# Editing a nanobody against a MarR family regulator

The target is a MarR family transcriptional regulator from Burkholderiaceae: MSLYHENFVWPLDMPGLKKLVLCYVAREARLQSSEAELTIREIAFRCGVSDSAVRTYLKELEQDGHITRLVGPGKTVVYRVNLGEAACSA

The starting binder is a nanobody (VHH): QVQLVESGGGLVQPGGSLRLSCAASGFTISDYAITWVRQAPGKGPEWIAVINRKGQIFRTDSTKGRFTISRDNAKNTLYLQMTSLKPEDTALYYCAKASDGDDYEYYRGPGTQVTVSS

In silico complex, binder last:
Amino acid sequence: MSLYHENFVWPLDMPGLKKLVLCYVAREARLQSSEAELTIREIAFRCGVSDSAVRTYLKELEQDGHITRLVGPGKTVVYRVNLGEAACSA
Amino acid sequence: QVQLVESGGGLVQPGGSLRLSCAASGFTISDYAITWVRQAPGKGPEWIAVINRKGQIFRTDSTKGRFTISRDNAKNTLYLQMTSLKPEDTALYYCAKASDGDDYEYYRGPGTQVTVSS
Repeated sequence: MSLYHENFVWPLDMPGLKKLVLCYVAREARLQSSEAELTIREIAFRCGVSDSAVRTYLKELEQDGHITRLVGPGKTVVYRVNLGEAACSA
Repeated sequence: QVQLVESGGGLVQPGGSLRLSCAASGFTISDYAITWVRQAPGKGPEWIAVINRKGQIFRTDSTKGRFTISRDNAKNTLYLQMTSLKPEDTALYYCAKASDGDDYEYYRGPGTQVTVSS
């Protein structure tokens, strides 16, 4: 559980429900690894949204670079919360 | 038919540098977040860096700023510039594209081996 990761989410410019999902994933991330092992159902329950909405938001968050979906041993899925920003490269 | 093909790996002495390339085909690299991942023998995958559609870069603290991700949209190619290489950087390095579907796997390349050894 990491308030550190969550605090980076609040200033991001994104729709409220997508931000809520990222806040929850970031809060559940381990401080040292930045990884959260979560199911779609867990996220949907905690955020009060449908499973399909969670899938959509997670896909968008991945495409925006805020999370990375990793497959670990035994095909376990974890979400790496990506903090910080660098300037755009030309 | 999405394809990612990595190159530029090899044997290098500690303190050396390498530039890895990831050539993409079947999609436009700038439309997706593209990630460098490494996997050492006997370990799980380790996320290194990502560049998103807007060109914003996120990278792991574990490499202490020694690795820099970039892309060349005209060549549809992603790069990883590695400097000050250490033996613990020895791994298979591959690039990955976020999935468009509901699957739990990234589309990835076969990888390029980096070996840092005296």

The target site spans helical residues, including R55 and E62 to D64, a strand from T68 to G72, and loop residues such as G65, H66 and E85 to C88. All structures and binding effects here are predictions from modelled interfaces, not measurements. Nanobody numbering is sequential along the chain.

Each mutant is made from and compared with the working design, the best so far. Initially that is the starting nanobody, which has no reliable placement on the target.

## I51P

Binder I51, in CDR2, has no assignable contacts. How would proline change engagement with the target?

Result: It weakens predicted engagement, and the pose stays uncertain. Proline removes a backbone hydrogen-bond donor and may distort the start of the loop.

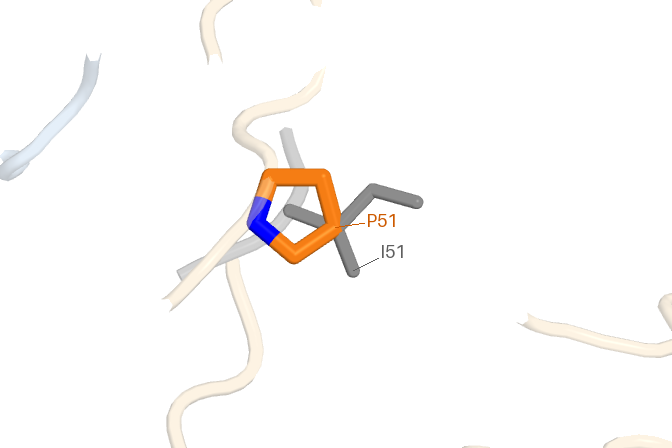
I51P, with the old binder overlaid on the new pose, the old side chain gray and the new orange; target residues, blue elsewhere, are too distant to appear. Only one of the repeated predictions is pictured each time, with dashes for its possible hydrogen bonds; a bond that most other predictions lack is treated as absent in the text.

## T35A

Binder T35, in CDR1, also has no known partner. Does alanine push affinity up or down?

Result: Down, by prediction, with no settled pose. Threonine's hydroxyl or extra bulk may be useful, but no contacts show how.

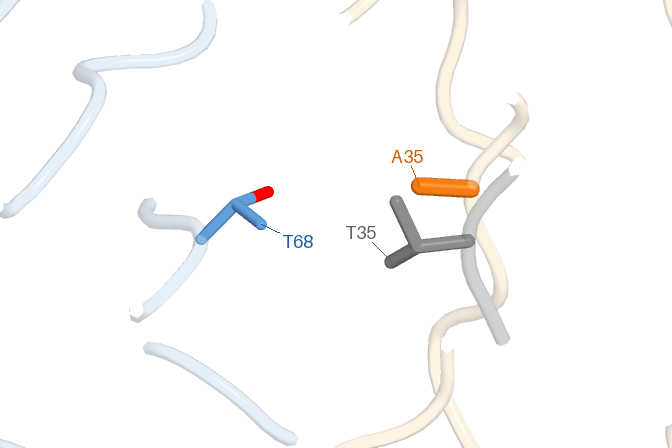
T35A beside target T68.

## F58D

The contacts of binder F58, in CDR2, are undefined. Claim: aspartate here makes a better binder. Agree or disagree?

Result: Disagree; it is predicted to bind worse. Placement remains unclear, so the cost of trading an aromatic ring for a charge is only a possible explanation.

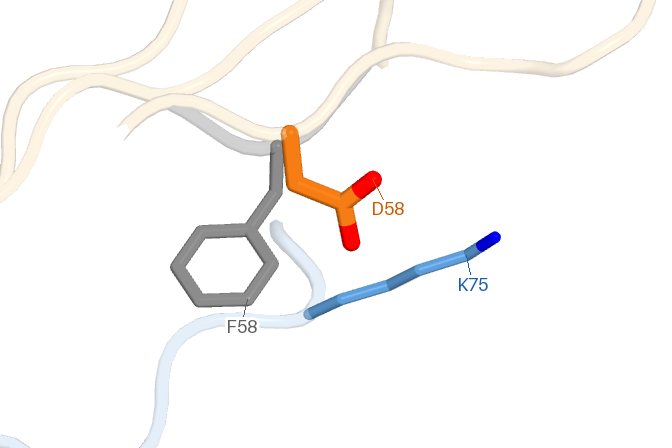
F58D near target K75, with the old binder overlaid on the new pose.

## A33S

Binder A33, in CDR1, has no established contacts. What does serine, which adds a hydroxyl, do to affinity?

Result: It lowers predicted affinity. Without a dependable pose, contacts cannot explain why.

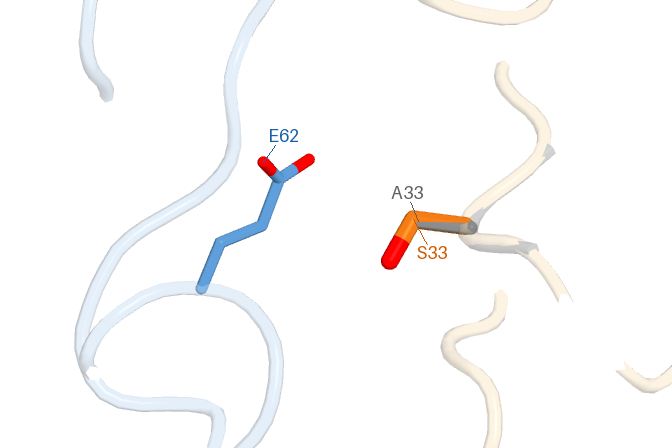
A33S near target E62, with the old binder overlaid on the new pose.

## F58M+Y106W

Neither binder F58 in CDR2 nor Y106 in CDR3 has a defined partner. What happens with a flexible methionine and a larger tryptophan in their places?

Result: Computed affinity falls. The pose is still unresolved, and either edit could be responsible.

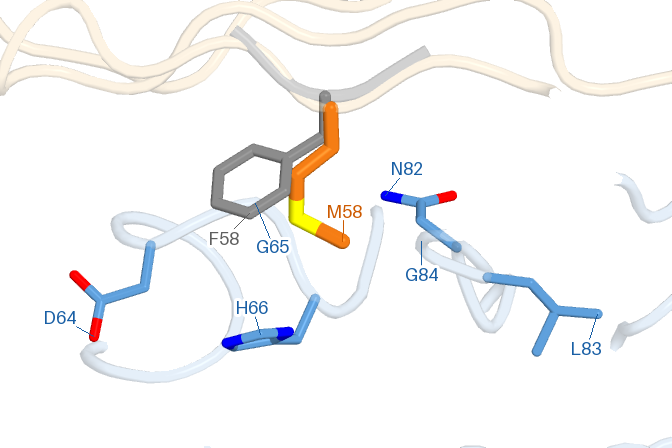
F58M near target D64 to H66 and N82 to G84, with the old binder overlaid on the new pose.

## N52D

Binder N52, in CDR2, cannot be matched to a target residue. Does the mutant with aspartate here lose affinity?

Result: Yes, predicted affinity is lost, and placement stays doubtful. The side chains are similar in shape, so the added charge or missing amide donor may matter.

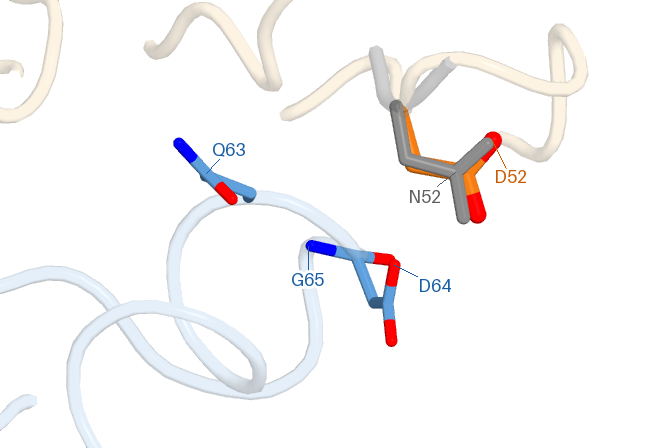
N52D beside target Q63, D64 and G65.

## Y32H

What binder Y32 touches from CDR1 is unknown. How would histidine's smaller ring change engagement?

Result: It weakens modelled engagement. No trustworthy pose emerges to supply a reason.

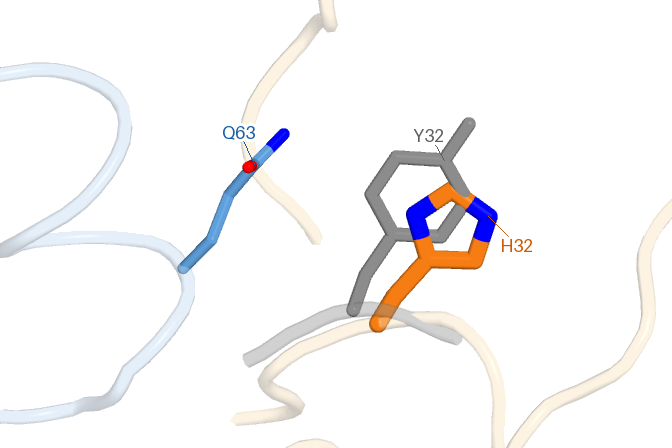
Y32H beside target Q63.

## Y104D

Binder Y104, in CDR3, has no identifiable contacts. Would you expect aspartate to move affinity up or down?

Result: Up, in the prediction, and Y104D enters the working design. The binder now has a credible pose, with the D104 backbone hydrogen-bonding to target R69. That bond needs no particular side chain, so the gain may come from shedding a bulky ring that hindered the loop's fit.

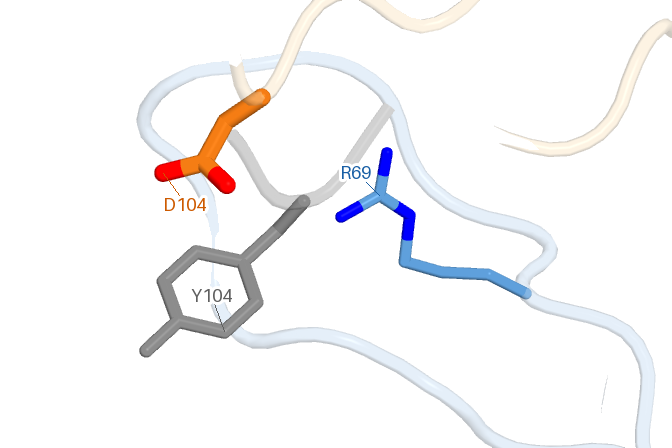
Y104D beside target R69, with the old binder overlaid on the new pose.

## N52I

In the working design, binder N52 rests against target D64 and hydrogen-bonds to its backbone. Claim: isoleucine improves binding. Agree or disagree?

Result: Disagree; predicted binding is far worse, and the pose becomes uncertain. Isoleucine's side chain cannot donate a hydrogen bond. Neither can the aspartate tried earlier, which suggests that this spot needs the amide.

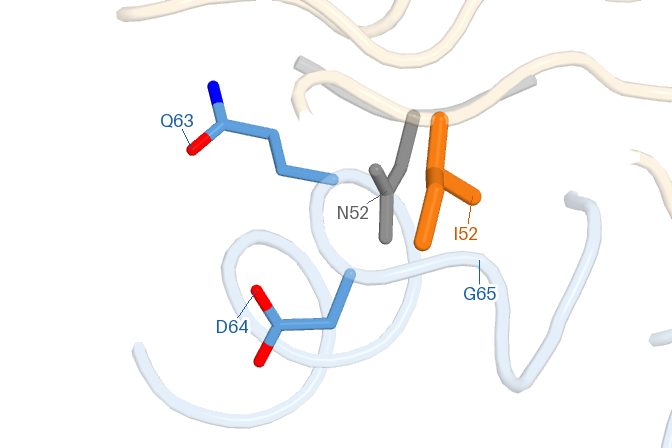
N52I beside target Q63, D64 and G65.

## F58N

Binder F58 lies against target G65, H66 and A86. What does asparagine do to affinity?

Result: It lowers predicted affinity sharply, leaving no reliable pose. A small polar amide probably cannot cover these target loops as the ring does.

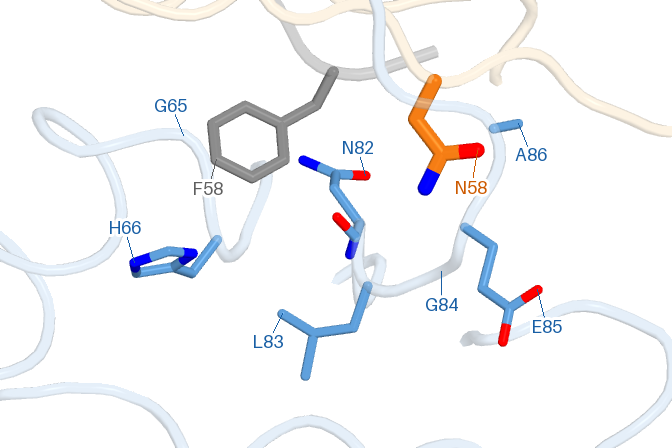
F58N among target G65, H66 and N82 to A86.

## F58L

Binder F58 still covers target G65, H66 and A86 in the working design. What happens when leucine, also hydrophobic, replaces it?

Result: Computed affinity falls steeply, and the binder loses its defined placement. Hydrophobicity alone seems insufficient. A flat ring may fit especially well against the backbone exposed at glycine.

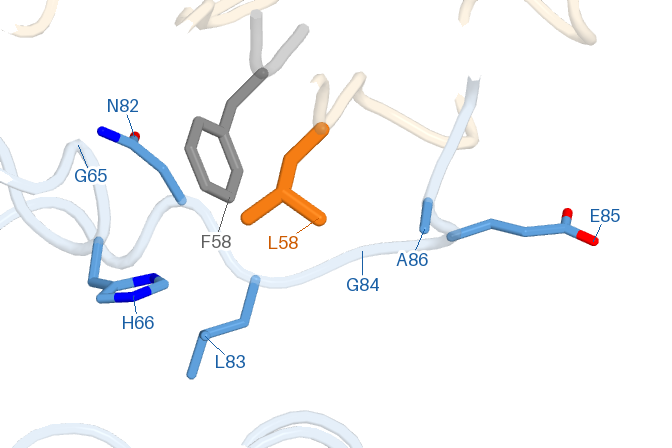
F58L among target G65, H66 and N82 to A86.

## A33L+V50Q

Binder A33 touches target Q63 and hydrogen-bonds to it through its own backbone, while V50 in CDR2 sits against target G65. Does enlarging both cost affinity?

Result: Yes, the predicted loss is large, with no clear pose. Leucine may crowd a close approach, or glutamine may bury a polar group; the pair cannot separate these effects.

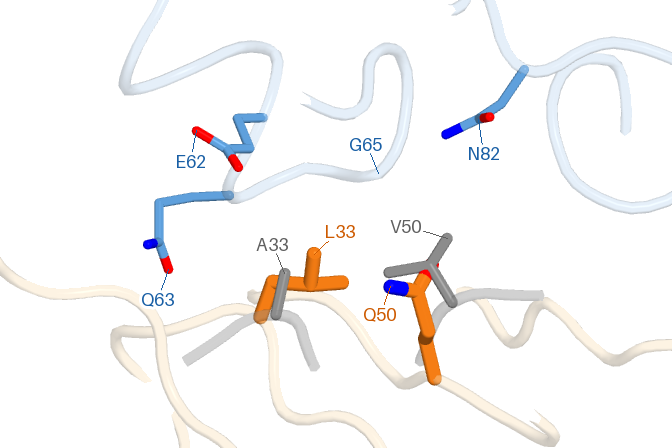
A33L+V50Q near target E62, Q63, G65 and N82.

## A33Q+T35Y

In CDR1, binder A33 meets target Q63 and binder T35 meets target T68. How would glutamine and tyrosine change engagement?

Result: They greatly weaken predicted engagement, and placement becomes unreliable. Both add bulk where room may be scarce, though neither can be blamed individually.

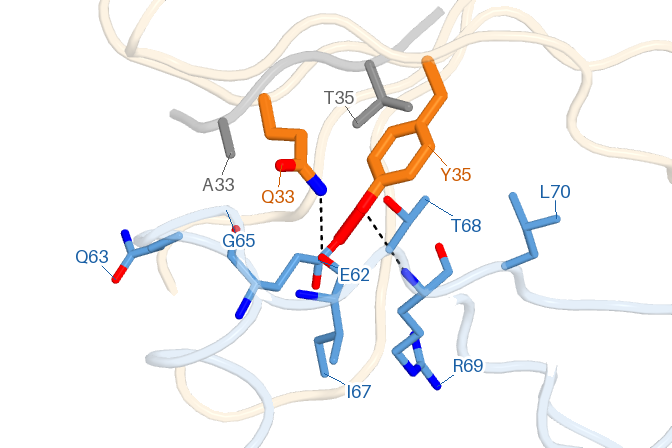
A33Q+T35Y near target E62, Q63, G65 and I67 to L70.

## I57M

Binder I57, in CDR2, shares a backbone-to-backbone hydrogen bond with target A87. Does methionine push affinity up or down?

Result: Far down, by prediction, and the pose is no longer dependable. Methionine has the same backbone groups, so that bond alone does not explain the loss. Branched isoleucine may help hold the local backbone extended.

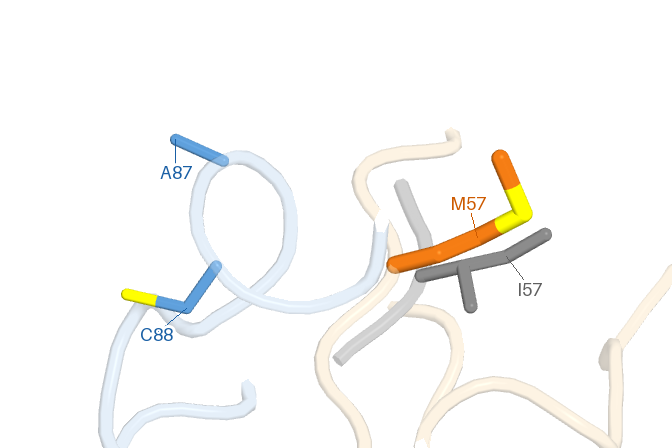
I57M beside target A87 and C88.

## D104Q

The backbone of binder D104 hydrogen-bonds to target R69. Claim: neutral glutamine makes a better binder. Agree or disagree?

Result: Disagree; predicted binding is about equal, and D104 stays. Q104 only grazes R69, so neither the bond nor the charge appears essential. This supports the idea that Y104D helps mainly by removing tyrosine.

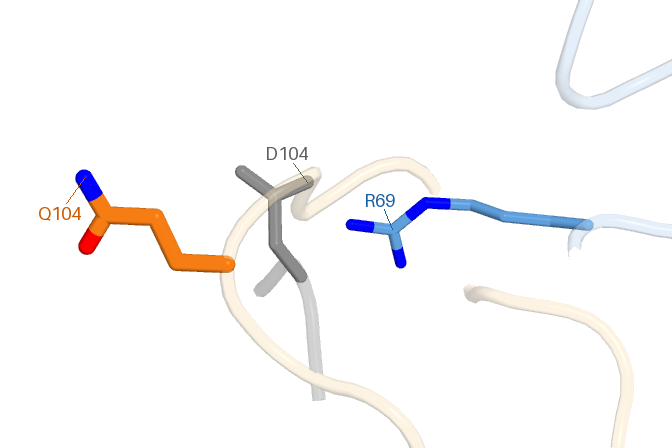
D104Q beside target R69.

## S99W

Binder S99, in CDR3, hydrogen-bonds through its backbone to target Q63. What does a much larger tryptophan do to affinity?

Result: It raises predicted affinity greatly, and S99W joins Y104D in the working design. W99 nestles against target R55, L58 and R69, and its backbone bonds to target E62. The ring probably fills space that serine leaves empty, finding suitable partners in leucine and the long arginine side chains.

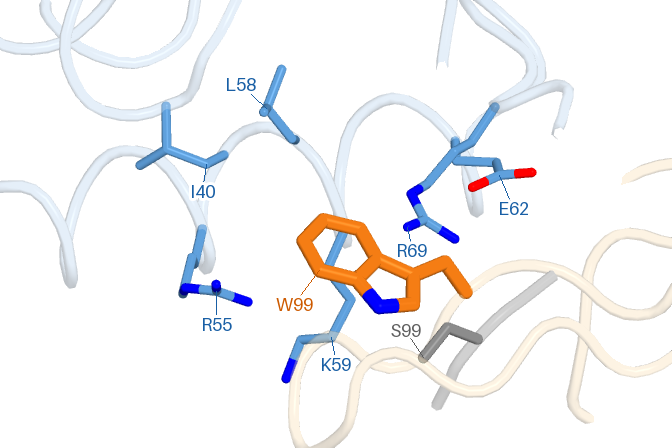
S99W among target I40, R55, L58, K59, E62 and R69.

## A33S alongside Y104D+S99W

Binder A33 still touches target Q63 and bonds to it through the backbone. What happens to affinity with serine in this setting?

Result: Predicted affinity falls. S33 keeps those contacts and adds hydrogen bonds to the backbone of target E62 and Q63, but binder I57 loses a backbone-to-backbone bond with target C88. The new bonds may not repay the cost of stripping water from the hydroxyl and shifting the interface.

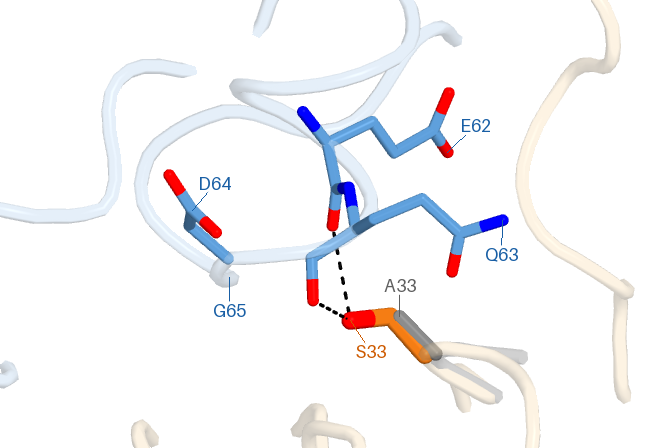
A33S beside target E62, Q63, D64 and G65.

## R53Y+A98S

Binder R53, in CDR2, leans on target Q63, and binder A98, in CDR3, on target E62. Does the mutant with tyrosine and serine here lose affinity?

Result: No, it gains predicted affinity, and both edits are kept. Y53 stays against Q63 and adds a backbone-to-backbone hydrogen bond with it, while S98 still touches E62. Binder A33 loses its backbone bond to Q63. The loops may settle more favorably around the target helix, but neither edit can be credited alone.

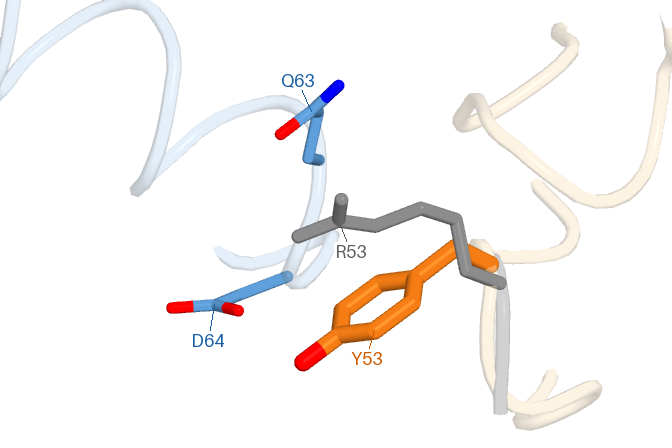
R53Y beside target Q63 and D64.

## R53Y+A98S+S99W+Y104D: the final design

The best design overall has a confidently modelled interface and is predicted to bind far better than the start: QVQLVESGGGLVQPGGSLRLSCAASGFTISDYAITWVRQAPGKGPEWIAVINYKGQIFRTDSTKGRFTISRDNAKNTLYLQMTSLKPEDTALYYCAKSWDGDDDEYYRGPGTQVTVSS

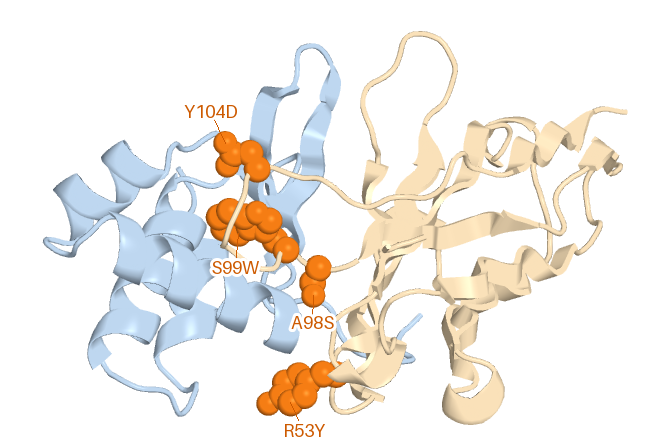
The final complex, target pale blue and binder pale orange, with the side chains of R53Y+A98S+S99W+Y104D as orange spheres.

## What does this target want from a binder?

In CDR3, the predictions favor tryptophan at binder position 99, lying against target I40, R55, L58 and R69. At 104 they prefer aspartate or glutamine to tyrosine. D104 forms a salt bridge with target R55 in the final model, although its charge seemed dispensable before S99W. The backbones of binder G101 and E105 bond to target R55 and R69, respectively.

Around target E62 to G65, the predictions favor a small alanine at binder 33, asparagine at 52 to bond with the target D64 backbone, and phenylalanine at 58 over target G65. Binder Y53 and S98 are supported as a pair. Isoleucine is preferred to methionine at 57, and threonine suits 35, against target T68. Binder framework residue W47 also meets target T68, R80, N82 and E85, though no edit tests it.

The predictions argue against proline at binder 51, histidine at 32, replacing N52 or F58, and the bulkier pairs at 33 with 35 or 50. They also disfavor serine at 33, even where it adds hydrogen bonds.